User: My starting design is a 63-residue minibinder against a peptidase A2 domain-containing protein from Verrucomicrobiota.

Target: MIFRYDAKQRPMLPVSLCKQESSVNVEALVDSGADVNVLPWSIGIELGLVWNPNKATLRLAGVSAGAAAMPVLVEATIGSLRPVTLAFAWCESDAVPLVLGQTNFFMEFDICFFRSRLELSVVPKAGRT

Starting binder: GYDIEIEFLVDETEEDKAYRAFMKRLRARGGRPYTKEEMAIILKQREKNRKRFLRLVDIFEKN

This is the structural model for those sequences.
């Protein structure tokens, strides 16, 4: 499925995030340089996530200097593609973007960037059901 | 995009601490391309971190 870069020429995807009975519609940055998916604080709160200090065992280098993060699972629907379960680092900060990264977005989808056309293709990997 | 890596705040090994110091030095020298040997170290640590992150997610979602 083909998606356009945004007005700032960034590879952004429309994503519906769902946890239990809560859902939100967001735009996510596709970033092959990110080792993990990143979820900002306020979006996790909107999804009804509960912060547990005993699970906040992570910190993200390169964004939000020093803020803790907690691993969570969230169901994600990218455009009209089939839903997938993604693992996010839910960060105790809103100074981070919502990011789709190597673990595990790029494990579930093949991504082709067409910079000259300001488009990207997103295709579910075969055999990931 | 952003260069984002996971750091673990608990159960950090001496090898993990050495890697963090190694990356701090690499980032401080600016935009010089990584050597083949440096890239191998980075890719090895990223695979270790990926596996650990996914194990933590599995543990925390079951509890």
């Amino acid at each position: 499925m083909i998606f356009r870069y945004d007005a700032k020429q960034r590879p952004m995807l429309p994503v519906s995030l769902c946890k239990q009975e809560s859902s939100v519609n967001v735009e996510a940055l596709v970033d092959s340089g990110a080792d993990v998916n990143v979820l900002p604080w306020s979006i996790g709160i909107e999804l009804g996530l509960v912060w547990n200090p005993n699970k906040a065992t992570l910190r993200l280098a390169g964004v939000s200097a020093g803020a803790a993060a907690m691993p969570v699972l969230v169901e994600a629907t990218i455009g009209s593609l089939r839903p997938v379960t993604l693992a996010f680092a839910w960060c105790e900060s809103d100074a981070v973007p919502l990011v789709l990264g190597q673990t595990n977005f790029f494990m579930e989808f093949d991504i082709c960037f067409f910079r000259s056309r300001l488009e990207l293709s997103v295709v579910p990997k075969a055999g990931r059901t | 995009g952003y260069d984002i890596e996971i750091e673990f705040l608990v159960d950090e090994t001496e090898e993990d601490k050495a890697y963090r110091a190694f990356m701090k030095r690499l980032r401080a020298r600016g935009g010089r391309p990584y050597t083949k040997e440096e890239m191998a170290i980075i890719l090895k640590q990223r695979e270790k971190n990926r596996k650990r992150f996914l194990r933590l997610v599995d543990i925390f979602e079951k509890n």

How does it sit?

Model: Binder residues 4 to 9 run along the target, making backbone hydrogen bonds to its Gly33, Asp35, Thr57, Arg59 and Ala61. The binder's second helix covers a largely hydrophobic patch including target Pro71, Leu73 and Ala87. The structures, and every verdict on whether binding rises, falls or holds, are computed rather than measured.

User: Should the Phe8Val plus Leu9Glu variant be considered a downgrade from the start?

Model: No, essentially a lateral move in predicted binding. Binder residue 8 keeps target Leu58 and adds Asp35, Val36 and Leu60, while residue 9 switches its backbone pairing from target Thr57 to Arg59. The pose shifts without a net gain, so the start remains the running best.

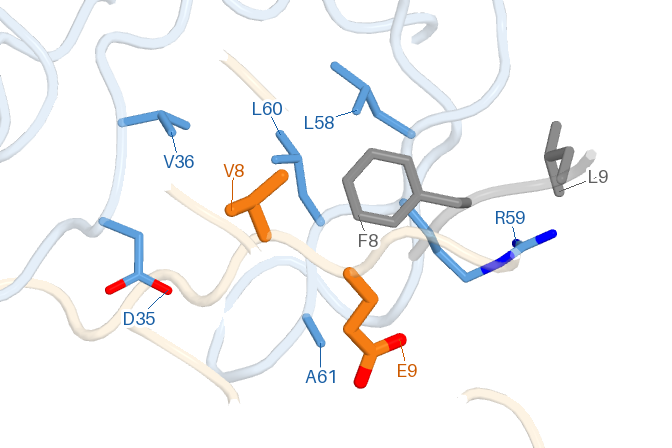
Phe8Val and Leu9Glu near target Val36, Leu58 and Arg59, with the old binder laid onto the new pose, old side chains gray, new ones orange and target residues blue. Here and below, any dashes link polar atoms that lie close in one sampled model; the text follows the consensus of the predictions, so the two can differ.

User: If you tried Val10Ala, what would you anticipate?

Model: Essentially no change in modelled binding. This loop valine rests against target Thr57, which alanine only grazes, suggesting that the contact contributes little.

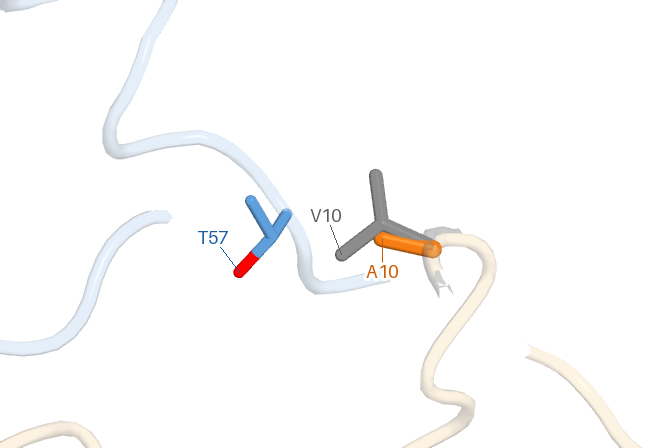
Val10Ala beside target Thr57.

User: Categorise Phe53Met: affinity-enhancing, affinity-reducing or affinity-neutral.

Model: Affinity-reducing, by prediction. From the second helix, phenylalanine touches target Val36, Leu58, Pro71, Ala87, Phe88 and Thr103. Methionine trades Val36 for Ala89 and keeps the rest, but a flexible chain may fill this patch less well than a ring.

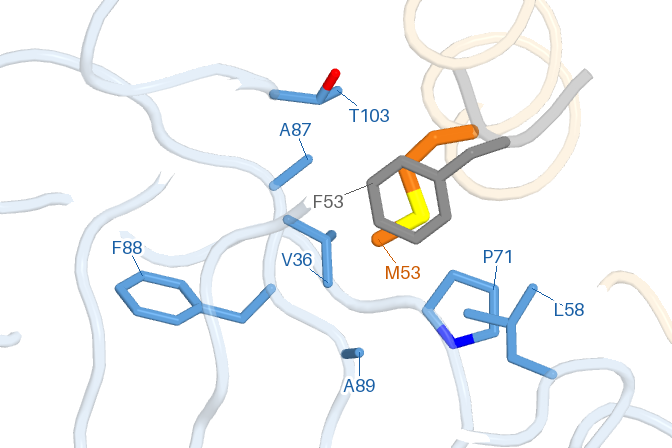
Phe53Met among target Val36, Leu58, Pro71 and Ala87.

User: Is Phe53Leu a downgrade from the running best?

Model: Yes, a predicted downgrade. Leucine retains only target Val36 and Thr103, so being hydrophobic is apparently not enough here. The binder keeps Phe53.

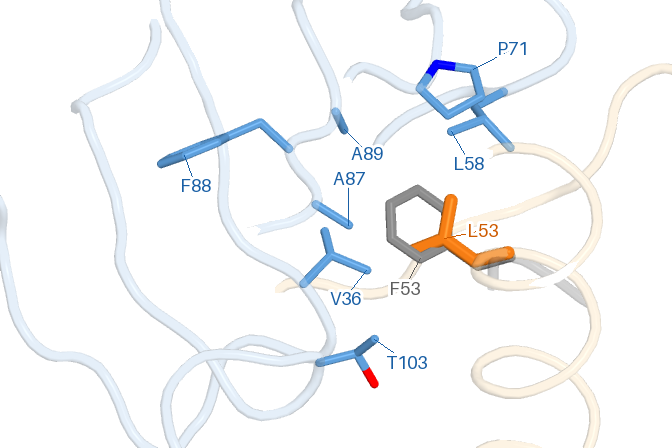
Phe53Leu among target Val36, Pro71, Phe88 and Thr103.

User: What would you anticipate from Glu7Pro?

Model: A large predicted decline. This strand glutamate makes a salt bridge and a backbone hydrogen bond with target Arg59. The variant cannot be placed reliably, but proline lacks both the charge and an amide hydrogen, and probably disrupts strand pairing.

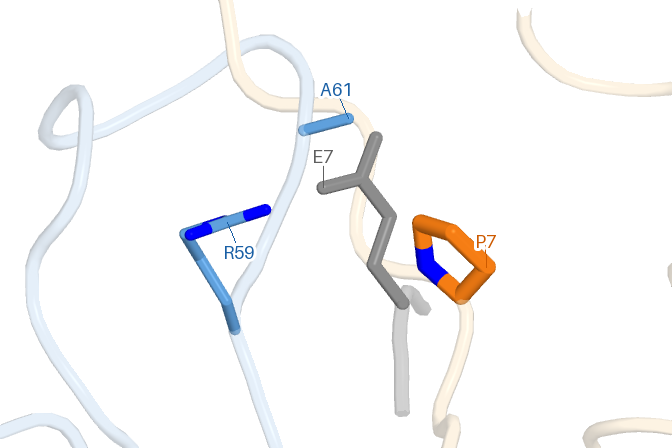
Glu7Pro laid onto the earlier design's pose, near target Arg59 and Ala61.

User: How would you categorise Asp3Gly with Lys24Arg?

Model: Affinity-neutral in the model. Binder loop residue 3 only skims target Gly33, Ala61 and Gly62 in either form, and first-helix residue 24 has no lasting contact before or after. Binder Tyr2 loses some contacts at no evident cost.

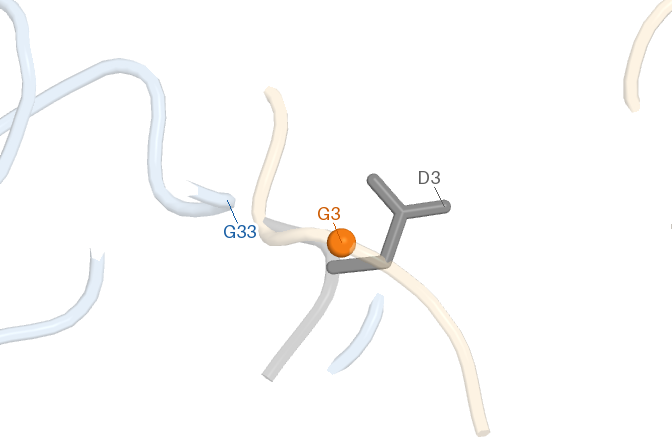
Asp3Gly near target Gly33.

User: Should Val57Met count as a downgrade?

Model: No, the prediction is a lateral move. This second-helix position keeps target Leu73 and Ala87 but loses Pro71, which binder Leu56 picks up, perhaps compensating.

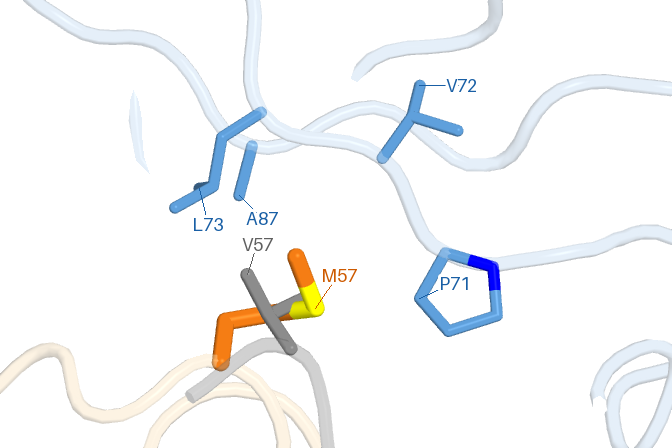
Val57Met near target Pro71, Leu73 and Ala87.

User: What outcome would you expect from Glu61Tyr?

Model: An improvement in predicted binding. Near the second helix's end, glutamate forms a salt bridge with target Lys19 and a hydrogen bond to the Leu73 backbone. Tyrosine instead bonds to the target's Pro71 backbone and lies against Pro71, Val72 and Leu73, so broader nonpolar packing plausibly outweighs the lost salt bridge. Binder Ile6, Arg46 and Arg50 also gain contacts around target Gly33 and Asp35. This variant becomes the running best.

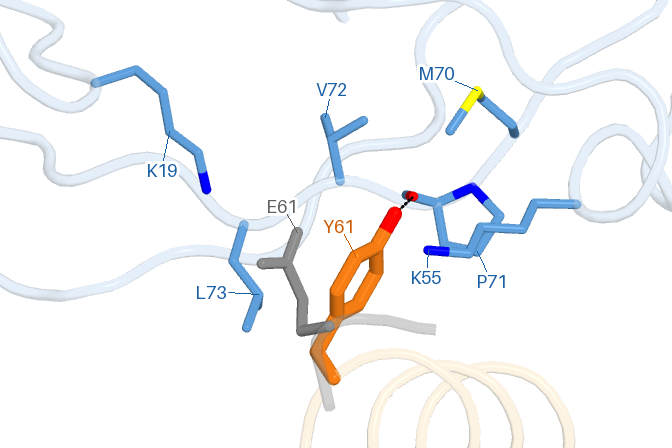
Glu61Tyr near target Lys19, Pro71, Val72 and Leu73.

User: Categorise Arg50Asp for affinity.

Model: Strongly affinity-reducing, as modelled. In the running best, this second-helix arginine forms a salt bridge with target Asp35. Aspartate contacts target Thr103 and Met107 instead, and probably suffers from bringing negative charge toward an acidic site.

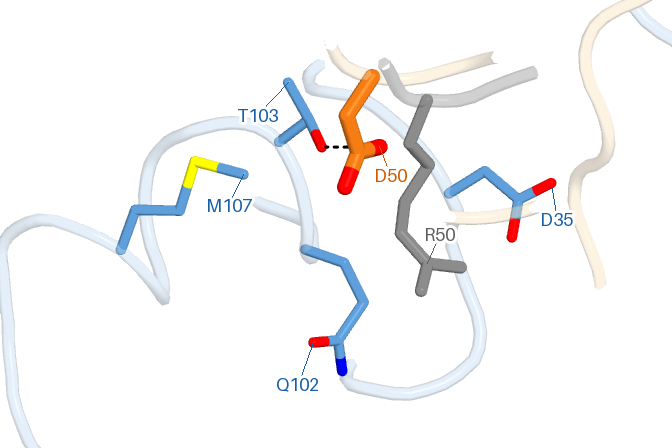
Arg50Asp near target Asp35, Thr103 and Met107.

User: Is Glu5Gly with Arg50Gln a downgrade, an upgrade or neither?

Model: A predicted downgrade. Glycine preserves the strand's backbone bond to target Ala61, while glutamine bonds to target Thr103 but loses the Asp35 salt bridge. Either the missing charge or a floppier strand could be responsible.

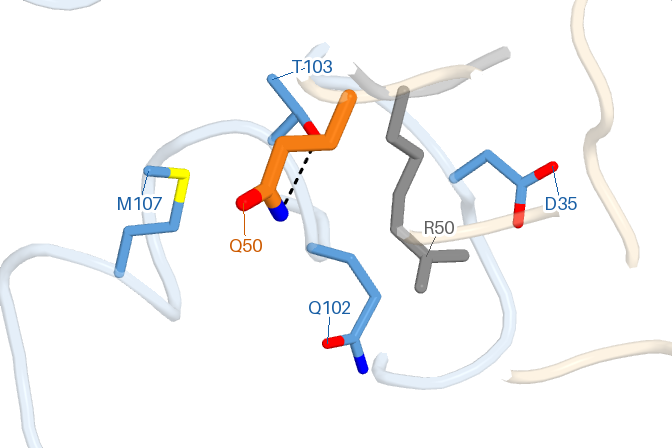
Arg50Gln near target Asp35, Thr103 and Met107.

User: If you tried Arg27Glu with Leu56Asp, what would happen?

Model: Essentially no change is predicted. First-helix Arg27 only brushes target Ala61 and Gly62, and second-helix Leu56 touches target Pro71. Neither replacement holds a contact, but binder Val57 regains Pro71, which may offset the loss.

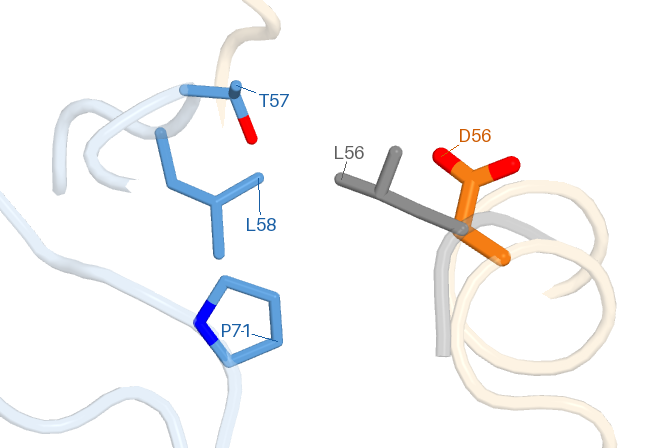
Leu56Asp near target Thr57, Leu58 and Pro71.

User: Which category fits Tyr2Leu with Ile6Val?

Model: Affinity-enhancing, by prediction. In the binder's opening loop, leucine loses target Val63 but keeps Leu29, Pro97 and the bond to Asp31. In the strand, the smaller valine extends its packing from target Val36 to Asp35, Leu58 and Leu60, perhaps by seating more closely. Neither mutation can be credited alone, and both join the running best.

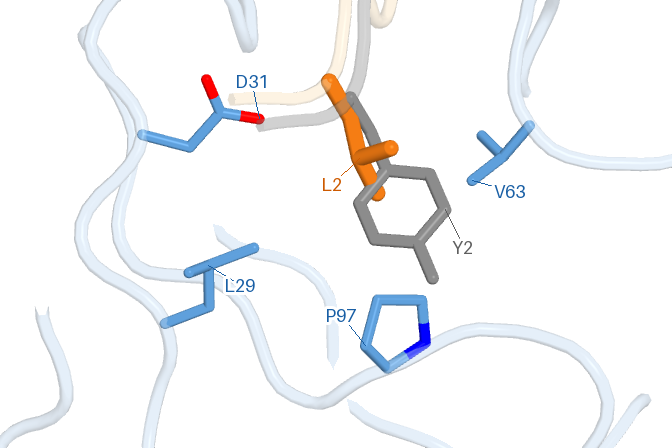
Tyr2Leu near target Leu29, Asp31, Val63 and Pro97.

User: Would Tyr61Glu be a step down, up or sideways?

Model: A step down in computed binding. Glutamate recovers its salt bridge with target Lys19 but gives up Pro71 and Val72, which again suggests that packing matters more here. The binder keeps Tyr61.

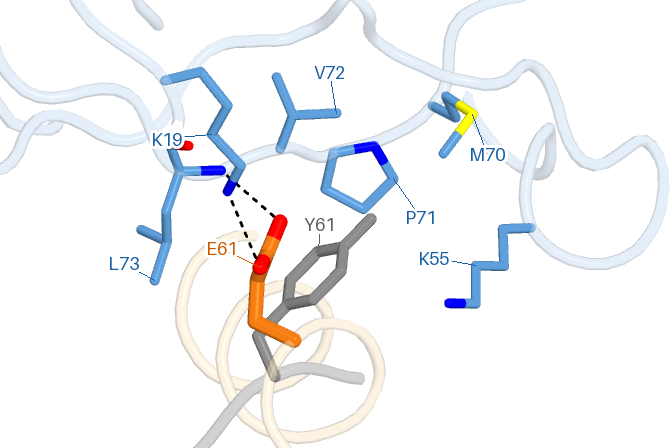
Tyr61Glu near target Lys19, Pro71, Val72 and Leu73.

User: What would you anticipate from Leu2Ile?

Model: Essentially no change in predicted binding. Isoleucine loses target Pro97 but keeps Leu29 and the backbone bond to Asp31. The position seems tolerant of either shape, and leucine stays.

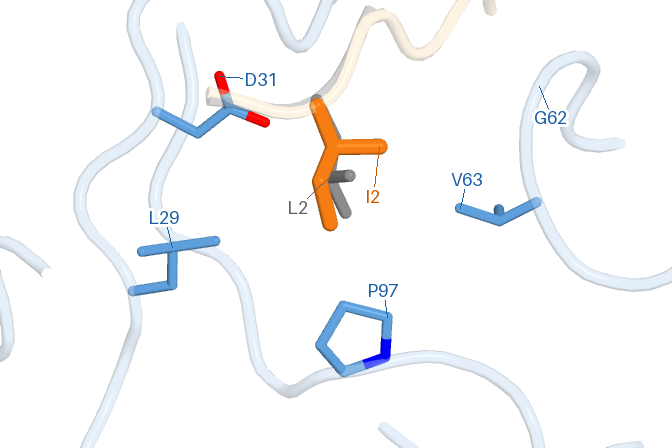
Leu2Ile near target Leu29, Asp31 and Pro97.

User: Categorise Glu5Met with Val10Ala.

Model: Strongly affinity-reducing in the model. Methionine keeps the backbone bond to target Ala61, alanine lets go of target Thr57, and binder Arg46 and Arg50 lose packing against target Asp35. Val10Ala alone is tolerated in the starting design, which casts suspicion on Glu5Met.

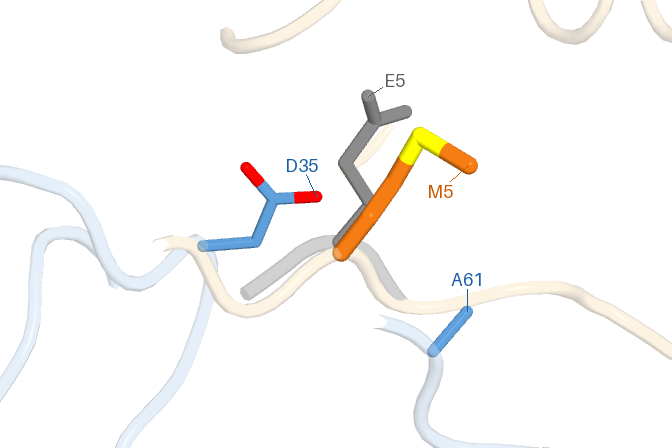
Glu5Met in the double variant, near target Asp35 and Ala61.

User: Should Glu5Met alone be considered a downgrade?

Model: Yes, a large predicted downgrade, so this mutation suffices. It removes a negative charge near target Asp35 and adds packing on Ala61, both seemingly helpful. Yet binder Arg46 and Arg50 again lose packing on Asp35, and Arg50 loses its salt bridge. Glutamate may help position those arginines, though its own target contacts do not explain the result.

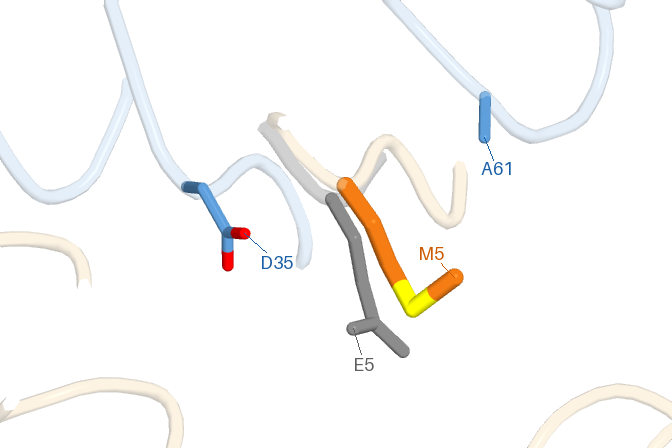
Glu5Met alone, near target Asp35 and Ala61.

User: What would you expect from Arg46Ala?

Model: A large decline in modelled binding. This second-helix arginine forms a salt bridge with target Asp35 and bonds to the Gly33 backbone. Alanine scarcely reaches Asp35, and binder Arg50 loses packing there too, suggesting that the arginines work together.

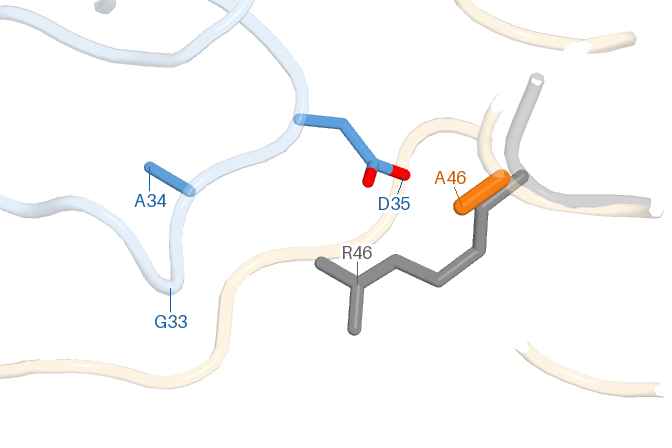
Arg46Ala near target Gly33, Ala34 and Asp35.

User: Which design is best overall?

Model: The one carrying Tyr2Leu, Ile6Val and Glu61Tyr. It is predicted to bind far better than the start, with a confidently modelled interface.

Final binder: GLDIEVEFLVDETEEDKAYRAFMKRLRARGGRPYTKEEMAIILKQREKNRKRFLRLVDIFYKN

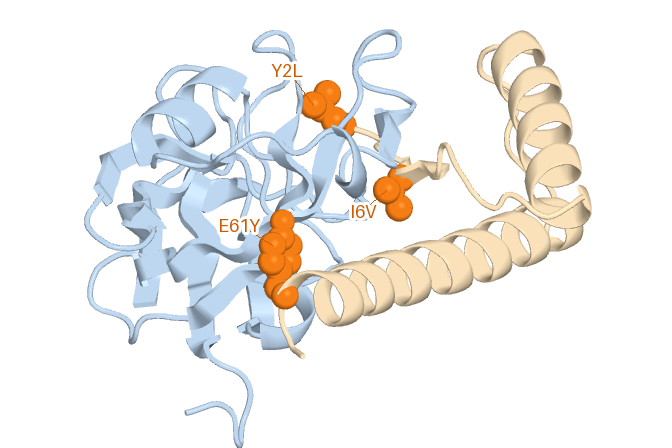
The final complex, with the target pale blue, the binder pale orange and side chains that differ from the start as orange spheres.

User: What does this target want from a binder?

Model: The predictions favor a strand paired with target residues 57 to 61, keeping binder Glu5 and Glu7, with the aliphatic Leu2 and Val6 as a combination. On the binder's second helix, they favor positive Arg46 and Arg50 facing target Asp35, aromatic Phe53 on the hydrophobic patch, and Tyr61 against target residues 71 to 73.

They disfavor proline at binder position 7, methionine at 5, alanine at 46, aspartate at 50, and swapping the rings at 53 and 61 for the nonaromatic side chains tried. Above all, they favor preserving the strand pairing and the charged cluster around target Asp35, where the largest predicted losses occur.